# Interface substitutions in a nanobody against 5-oxoprolinase subunit A

The target is 5-oxoprolinase subunit A from Actinomycetes.

Target sequence: MDLNSDLGEGFGQWRLGDDEALLDVVTSANVACGFHAGDPSIMRRVCARAAESGVAVGAQVSYRDLAGFGRRFIDVEPAELTADVLYQLGALEAFARVAGSRVRYVKPHGALYNTIVAHEEQAAAVVQAVVEYDRDLPVLGLPGSAWLRLADEAGLTTVAEAFADREYTPQGTLVSRRLPGAVLHDADEIARRCVAMATGEPVTDVEGGLLRLSPESICVHGDTQGAVQIARRVREALTTAGVALAPFAA

Starting nanobody, numbered sequentially along the chain: EVQLVESGGGVVQPGRSLRLSCAASGFTVKYYEMHWVRQAPGKGLEWIGNIDIVGDAYYNPSLKSLVTISRDDSTNTLYLQMNSLRAEDTAIYYCARDWVFGPTDNILDGLDSWGKGTLVTVSS

Backbone model:
Amino acid sequence: MDLNSDLGEGFGQWRLGDDEALLDVVTSANVACGFHAGDPSIMRRVCARAAESGVAVGAQVSYRDLAGFGRRFIDVEPAELTADVLYQLGALEAFARVAGSRVRYVKPHGALYNTIVAHEEQAAAVVQAVVEYDRDLPVLGLPGSAWLRLADEAGLTTVAEAFADREYTPQGTLVSRRLPGAVLHDADEIARRCVAMATGEPVTDVEGGLLRLSPESICVHGDTQGAVQIARRVREALTTAGVALAPFAA
Amino acid sequence: EVQLVESGGGVVQPGRSLRLSCAASGFTVKYYEMHWVRQAPGKGLEWIGNIDIVGDAYYNPSLKSLVTISRDDSTNTLYLQMNSLRAEDTAIYYCARDWVFGPTDNILDGLDSWGKGTLVTVSS
Repeated sequence: MDLNSDLGEGFGQWRLGDDEALLDVVTSANVACGFHAGDPSIMRRVCARAAESGVAVGAQVSYRDLAGFGRRFIDVEPAELTADVLYQLGALEAFARVAGSRVRYVKPHGALYNTIVAHEEQAAAVVQAVVEYDRDLPVLGLPGSAWLRLADEAGLTTVAEAFADREYTPQGTLVSRRLPGAVLHDADEIARRCVAMATGEPVTDVEGGLLRLSPESICVHGDTQGAVQIARRVREALTTAGVALAPFAA
Repeated sequence: EVQLVESGGGVVQPGRSLRLSCAASGFTVKYYEMHWVRQAPGKGLEWIGNIDIVGDAYYNPSLKSLVTISRDDSTNTLYLQMNSLRAEDTAIYYCARDWVFGPTDNILDGLDSWGKGTLVTVSS
């Protein structure tokens, strides 16, 4: 089972999360590419540390929205979005190569990730960027999204993920992060949900029903207080349950 | 120009139902989380609920059994159905656009565009 998290989300003197501690826990790192967070020095450091730790580096591409941390929808022209994604891929790739590695996958961030669940024109624009950049580059996303469907139709390898710290609707979509209770904070509950996801057991949806998720990767967030402790608890619980941890891209 | 125009308010008797509309222009409603908010006389703003980009609606727990939010993508219009109206439901009702996809301590933060509101008076 792959365990992924967002990393490199500082900017200048700003810090968000503990990148080094998370690199000891996860198998895949979604590294910020400079449009929502991250800067060249941070990208260089995180790519070097990921390579040393054997963690796969993925491009965490976003809207051009540093002030909003990429969490605001932007009705950007599809061709401009394609160029923005290409720029971010190239920027991160330079630091991955310097570290003796490569960008191994793409996972959009924030509003872009959520928007392309249903926004076909922007989903196609992101797919186009990946196709132009490297057809062998797998993409990570939510099952049933336009993002993964259009990527598959374009011949890209798709990887389905689930979120251990998020509430799900009965339809298998994520409850909006805007809503109270959409993000779980109890490490024991998050760990139990991770084990259930990794072993094919059902999880509880927001209405109390049962939902079976079959992810190829499980996301843990690194941007909340106690996030490292939660990620460690998840890794311990998966190991105790006999789940082998490895990156999906190697 | 982004505009939201609420309509369908007025005076209604207790126990009756009312449907409010929110006509949107200058943007495509289905690509945003859309909210209904109300303000009773002399009170603060109260979040009623929202509808997300995949069409799932969420409600204030205190109002969940009384309201339904829906969206008509073909007319770019948001709706609020209110049932079994009570005197305490007298308020100005606003629709608002949410452009933020992140967690927040206050659900009303990030609502970047608001309508002018429509008054609902529940009176016997």

All structures and binding outcomes described here are computed, and none has been tested by experiment.

## Round 1: Phe101→His + Pro103→Gln

Predicted binding is weaker with these two CDR3 substitutions. In the starting nanobody, Phe101 lies against the target's Phe73, Ala111 and Asn114 and shares a backbone hydrogen bond with its Arg71. Binder Pro103 rests against target Arg71 and Arg177.

The variant cannot be placed reliably on the target, so its contacts are unknown. More polar side chains and the loss of proline's rigidity may both contribute. The starting design remains the current lead.

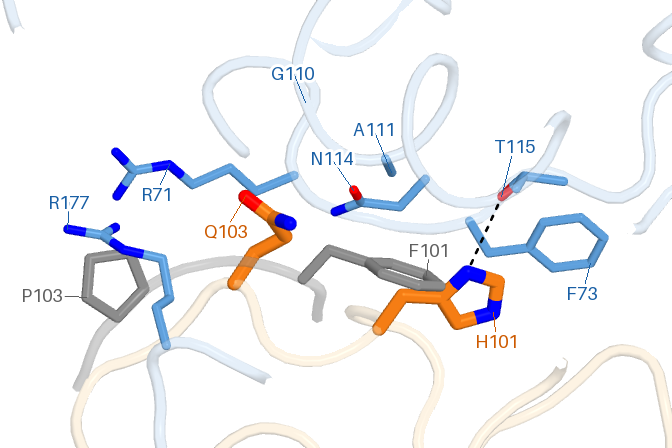
Phe101→His + Pro103→Gln, with old side chains in gray, new ones in orange and target residues, including Arg71, Phe73, Asn114 and Arg177, in blue. Throughout, dashed lines are the polar contacts of just the one model drawn; the text follows the consensus of the predictions, so the two can differ.

## Round 2: Ile53→Tyr + Pro103→Met

This pair makes predicted binding much weaker. Ile53, in CDR2, originally meets Thr115 on a target helix. Tyrosine needs more room there, while methionine removes a backbone constraint from CDR3. Either could disturb the fit, but the model offers no dependable pose to show how, and both are discarded.

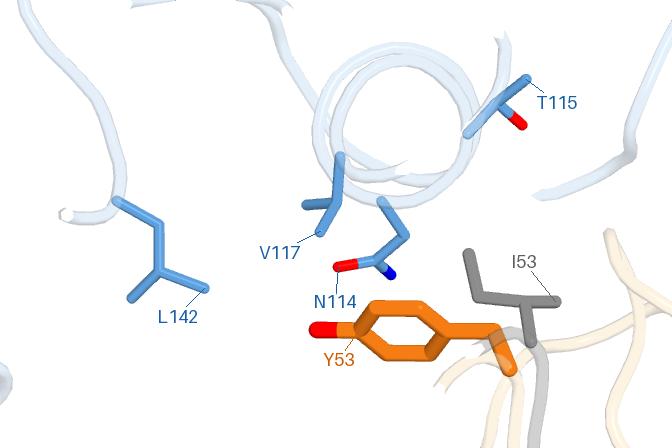
Ile53→Tyr beside target Asn114, Thr115, Val117 and Leu142.

## Round 3: Ile53→Phe + Asp56→Phe

With two phenylalanines in CDR2, predicted binding is essentially unchanged. Position 53 exchanges its contact with target Thr115 for Asn114 and Val117. Position 56 gives up a hydrogen bond to target Thr173 and lies against Thr169, Pro170, Val206 and Glu207 instead.

The new packing may roughly repay what is lost, and position 53 can apparently accommodate a ring in this setting. The current lead stays as it is.

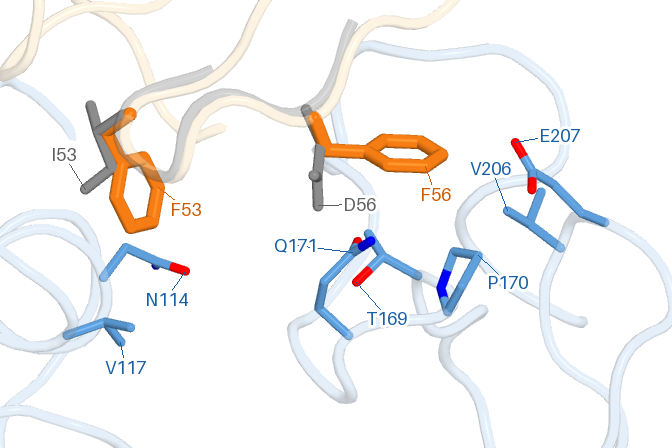
Ile53→Phe + Asp56→Phe with target residues including Asn114, Val117, Thr169, Pro170 and Val206.

## Round 4: Asp98→Phe + Thr104→Asp

Much weaker predicted binding follows these CDR3 substitutions, and neither is kept. In the current lead, Asp98 forms a salt bridge with target Arg178, whereas Thr104 only grazes target Arg177 and Arg178.

Phenylalanine cannot replace that charge pairing, and an aspartate elsewhere in the loop does not rescue the design. Loss of the salt bridge is a plausible cause, although the variant's pose is too uncertain to confirm it.

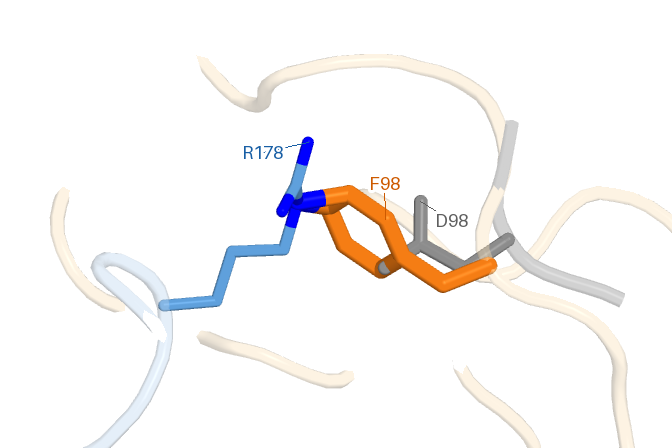
Asp98→Phe next to target Arg178.

## Round 5: Val100→Gln + Gly102→Leu + Ile107→Glu

Predicted binding is far weaker for this triple substitution in CDR3. Val100 and Gly102 make only marginal contact with the target's arginines. Ile107 has a backbone hydrogen bond to target Arg178 and sits against Leu179.

No trustworthy pose emerges. Glutamate may be a poor partner for the target's leucine, and replacing glycine may restrict the loop's shape, but these effects cannot be separated. All three are dropped.

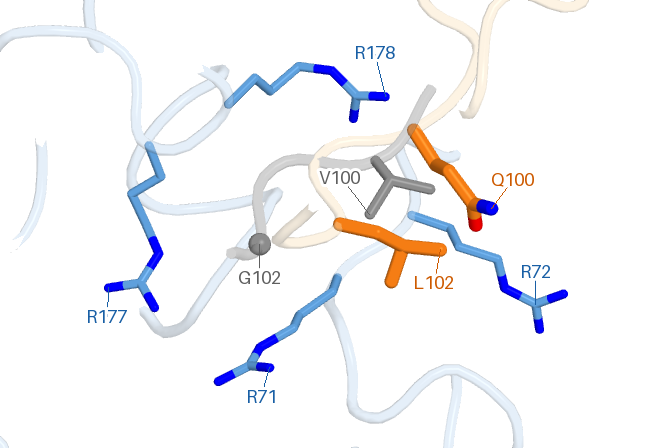
Val100→Gln + Gly102→Leu among target Arg71, Arg72, Arg177 and Arg178.

## Round 6: Tyr58→Phe

This single CDR2 substitution gives stronger predicted binding. Tyr58 lies against target Val175 and Leu179, and Phe58 keeps both contacts while adding Thr169.

The two side chains differ only by a hydroxyl group. A reasonable inference is that this largely nonpolar patch suits a ring with no polar group to strip of water. The Phe58 variant becomes the current lead.

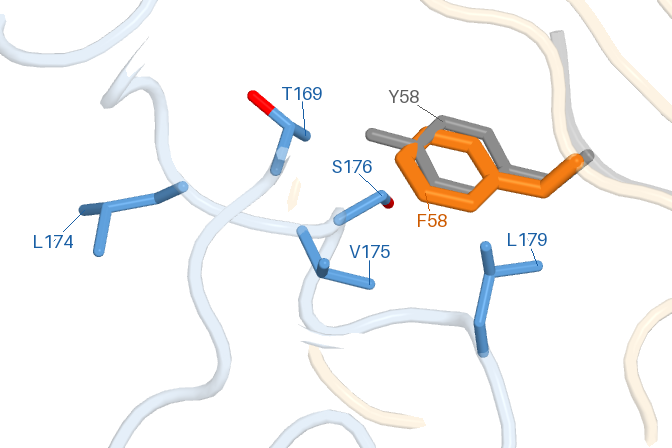
Tyr58→Phe with target Thr169, Leu174, Val175, Ser176 and Leu179.

## Round 7: Glu33→His + Val100→Gln + Pro103→Asp

Together these substitutions weaken predicted binding. In CDR1, Glu33 hydrogen-bonds to target Ser176, which His33 scarcely reaches. Gln100 stays as peripheral as the valine it replaces. Asp103 gains a salt bridge with target Arg177, while binder Asp109 loses a backbone hydrogen bond to target Arg178.

The new charge pair seems insufficient to offset the lost hydrogen bonds. The current lead is retained.

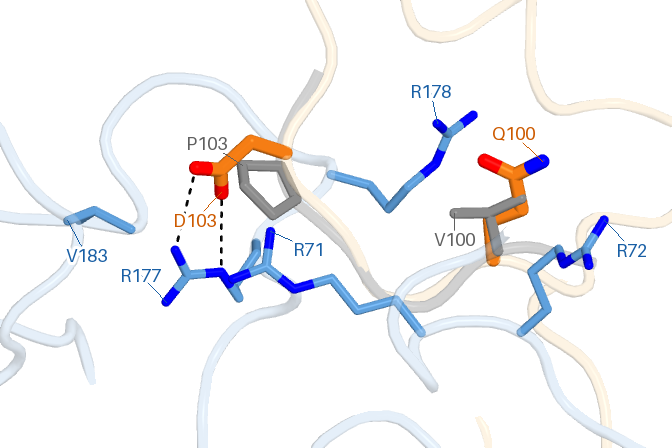
Val100→Gln + Pro103→Asp near target Arg71, Arg72, Arg177 and Arg178.

## Round 8: Glu33→Tyr

Predicted binding becomes much weaker with tyrosine at position 33. The ring rests against target Ser176, but the glutamate's hydrogen bond to that residue is gone.

Because this substitution is made alone, the loss can be assigned to position 33. Histidine also failed to keep the bond in round 7, which suggests that this site favors a carboxylate, perhaps helped by the neighboring target Arg177 and Arg178. Glu33 stays.

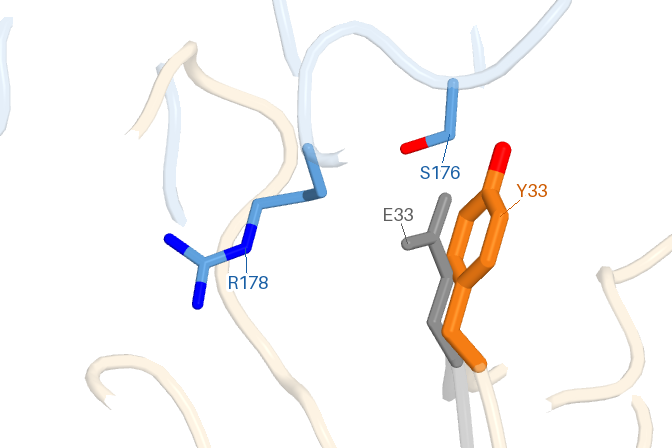
Glu33→Tyr beside target Ser176 and Arg178.

## Round 9: Asp56→Ser + Phe58→Val + Asp98→Tyr

The combination leaves predicted binding far weaker and is set aside. It shortens the side chain that hydrogen-bonds to target Thr173, removes the ring covering target Thr169, Val175 and Leu179, and eliminates the charge paired with target Arg178.

The new contacts cannot be modeled with confidence. As in round 4, a large loss accompanies an aromatic replacement of Asp98, though neither round isolates that position.

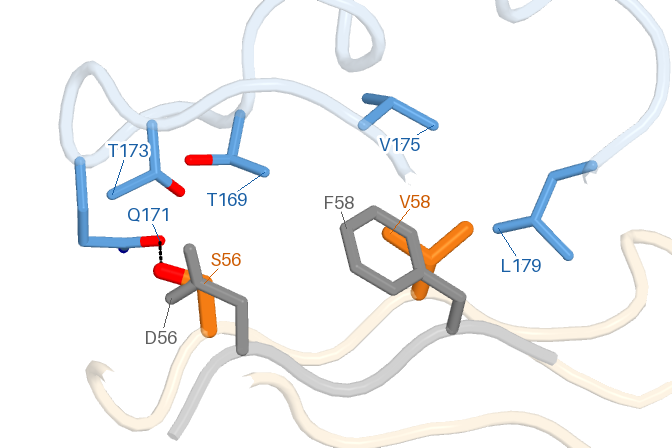
Asp56→Ser + Phe58→Val with target Thr169, Gln171, Thr173, Val175 and Leu179.

## Round 10: Ile53→Glu + Phe101→Tyr + Pro103→Arg

Relative to the current lead, predicted binding is much weaker. The model settles on no convincing arrangement, so any explanation rests on the old contacts.

Glu53 brings a charge to where isoleucine met target Thr115, and Tyr101 adds a hydroxyl to a ring that lay against target Ala111 and Asn114. Arg103 could be repelled by target Arg71 and Arg177. Any of these might contribute, and none is carried forward.

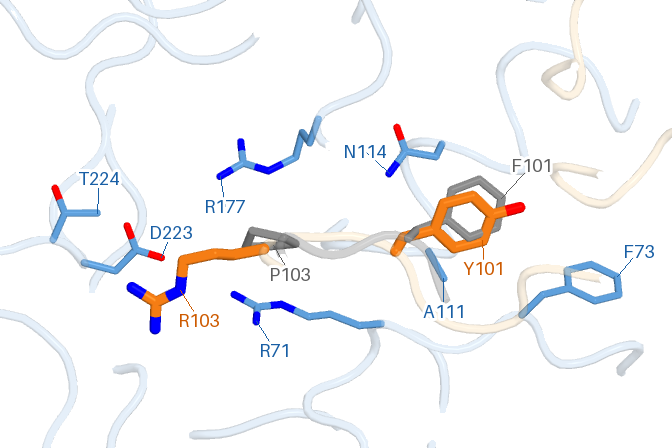
Phe101→Tyr + Pro103→Arg with target residues including Arg71, Phe73, Ala111, Asn114 and Arg177.

## Round 11: Asp56→Asn + Pro103→Tyr

Predicted binding is stronger with this pair. Asn56 preserves the hydrogen bond to target Thr173, so that bond does not appear to need a negative charge. Tyr103 keeps proline's contacts with target Arg71 and Arg177, reaches target Gly110 and hydrogen-bonds to Asn114. Nearby, binder Phe101 gains contact with target Thr115 but loses its backbone bond to Arg71.

Tyrosine offers both a broad ring and a polar tip, unlike the glutamine, methionine, aspartate and arginine tried here earlier. That may explain the gain, although Asn56 could share the credit. Both substitutions enter the current lead.

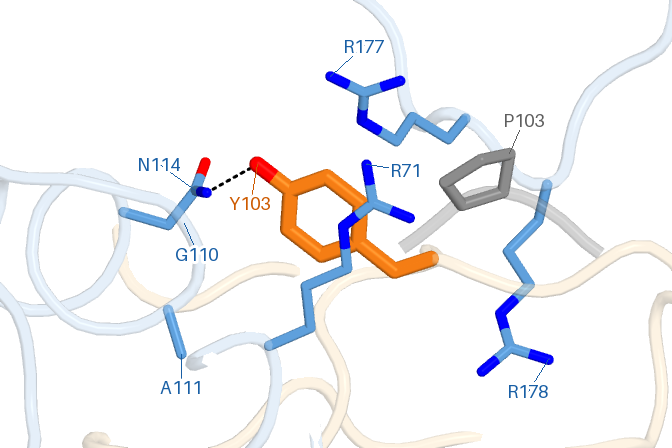
Pro103→Tyr with target residues including Arg71, Gly110, Asn114 and Arg177.

## Round 12: Tyr31→Leu

Leucine at this CDR1 position makes predicted binding far weaker. Both the old and new side chains touch target His119, and binder Val100 even gains contact with target Arg72.

The contacts therefore do not explain the loss. An aromatic ring may fit against histidine better than a branched chain does, but this is conjecture. Tyr31 is kept.

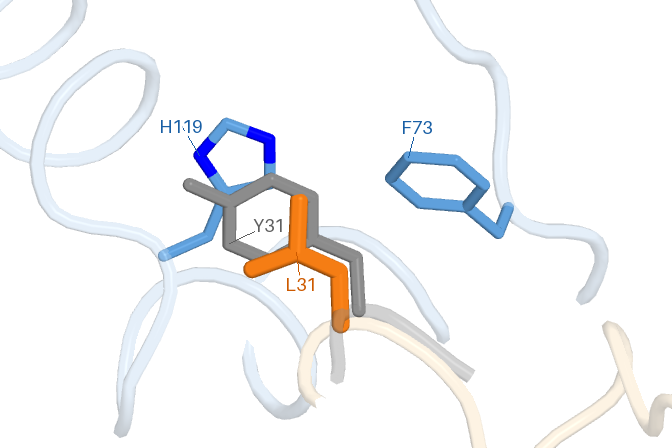
Tyr31→Leu near target Phe73 and His119.

## Round 13: Ile53→Phe + Trp99→Gly + Val100→Ile

These three substitutions yield much weaker predicted binding. Position 53 moves from target Thr115 and Ala118 to Asn114 and Val117. Gly99 preserves the backbone hydrogen bond with target Phe73 but loses tryptophan's packing against Arg72. Ile100 remains marginal, and binder Gly102 gains a backbone hydrogen bond to target Arg177.

Since Phe53 was tolerated in round 3 and Ile100 is a conservative change, suspicion falls on the loss of Trp99, whose ring is well suited to lie against arginine. This remains an inference, and the current lead is unchanged.

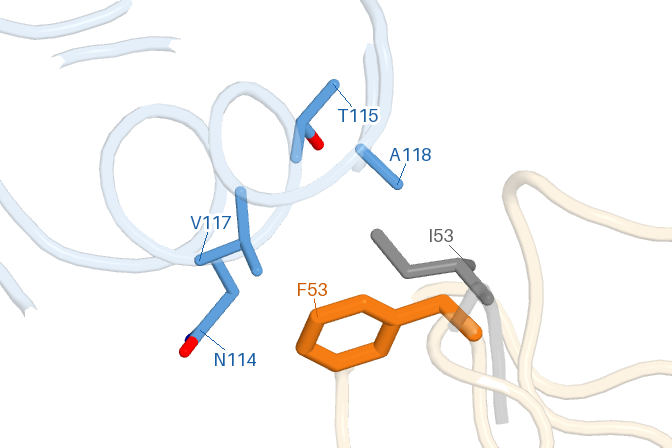
Ile53→Phe beside target Asn114, Thr115, Val117 and Ala118.

## Round 14: Ile107→Gln + Asp109→Trp + Gly110→Asn

Changing these three CDR3 residues strengthens predicted binding. Ile107 lay against target Arg178 and made a backbone hydrogen bond to it, whereas Gln107 makes its backbone bond to Arg177. Trp109 forms a backbone bond to target Arg178, where Asp109 had no persistent contact. Binder position 110 goes from brushing Arg178 to having no stable partner.

The nanobody also shifts on the target. Its Glu33 gains a salt bridge with target Arg177, its Tyr31 reaches Ala118, and its Ile53 trades Thr115 and Ala118 for Asn114. Binder Trp99 loses its backbone bond with target Phe73.

Because the new bonds at the substituted positions involve the backbone, the benefit may come from a reshaped loop and altered pose. All three substitutions join the current lead.

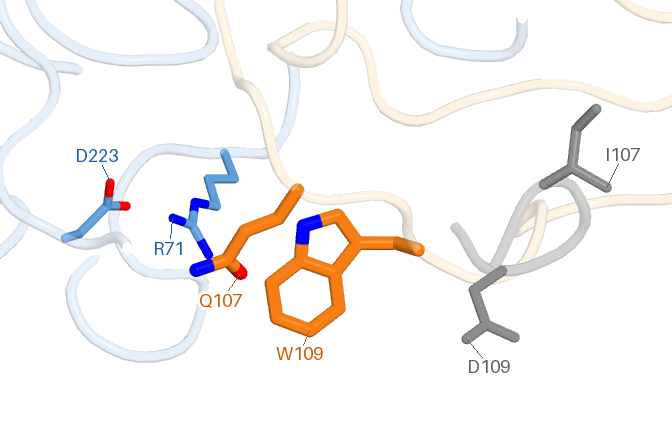
Ile107→Gln + Asp109→Trp, with the old binder laid onto the new pose and target Arg71 and Asp223 drawn.

## Round 15: Phe101→Thr

Predicted binding is weaker with threonine at position 101. In the current lead, Phe101 lies against target Arg71 and Gly110 and has a backbone hydrogen bond to Asn114. Thr101 keeps that bond and adds a backbone bond with Arg71, but its packing moves to target Ala111.

Elsewhere, binder Tyr31 trades target Ala118 for Phe73, and binder Val100 trades Phe73 for Arg71. Binder Tyr103 gains packing against target Asn114, while binder Ile53 loses target Val117. These adjustments apparently fail to make up for the missing ring, so Phe101 stays.

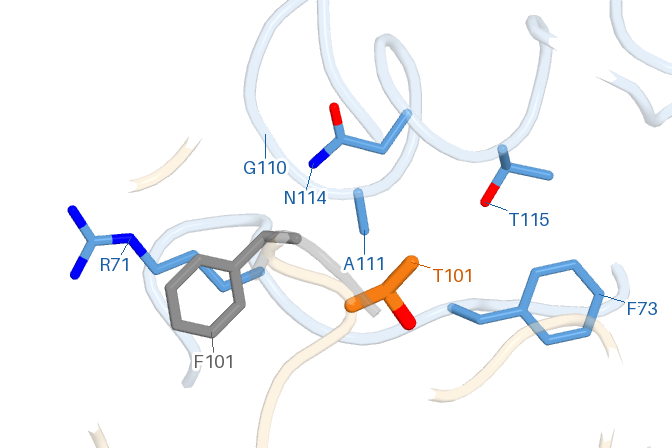
Phe101→Thr with target residues including Arg71, Phe73, Gly110, Ala111 and Asn114.

## The final design

The best design is the lead from round 14, with far stronger predicted binding than the start and a confidently modeled interface. It carries Asp56→Asn + Tyr58→Phe + Pro103→Tyr + Ile107→Gln + Asp109→Trp + Gly110→Asn.

Final sequence: EVQLVESGGGVVQPGRSLRLSCAASGFTVKYYEMHWVRQAPGKGLEWIGNIDIVGNAFYNPSLKSLVTISRDDSTNTLYLQMNSLRAEDTAIYYCARDWVFGYTDNQLWNLDSWGKGTLVTVSS

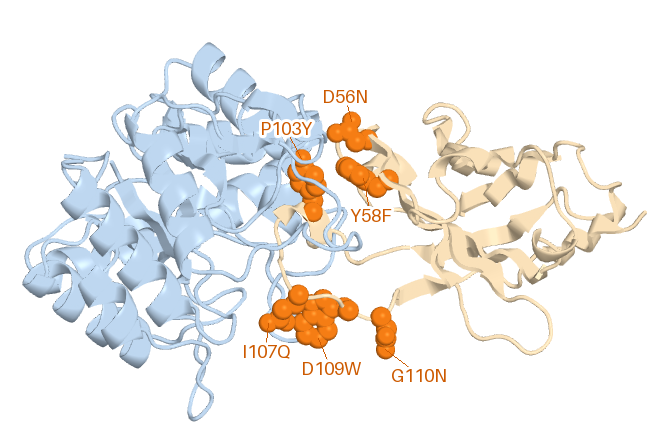
The final complex, with the target in pale blue, the binder in pale orange and side chains that differ from the start as orange spheres.

## What the predictions favor

Around the target's Arg177 and Arg178, the predictions favor acidic side chains at binder positions 33 and 98, supported by backbone hydrogen bonds from CDR3. Nearby, they favor a nonpolar ring at binder position 58 against target Val175 and Leu179, while Asn56 supplies a hydrogen bond to target Thr173.

Binder aromatics carry much of the remaining interface: Tyr31 against target Ala118 and His119, Trp99 against Arg72, and Phe101 against Arg71 and Gly110. In the final pose, binder Tyr103 lies against target Leu142 and Leu174, and the polar binder residues 104 to 106 hydrogen-bond to target Asn114, Asp165, Arg166 and His221.

The clearest substitutions to avoid are Glu33→Tyr, Tyr31→Leu and Phe101→Thr, each of which weakens predicted binding alone. Combined substitutions also argue, less directly, against removing the charge of Asp98 or the ring of Trp99. Simply adding acids near the target's arginines brings no predicted gain in the combinations tried, so the placement of a charge appears to matter as well as its sign.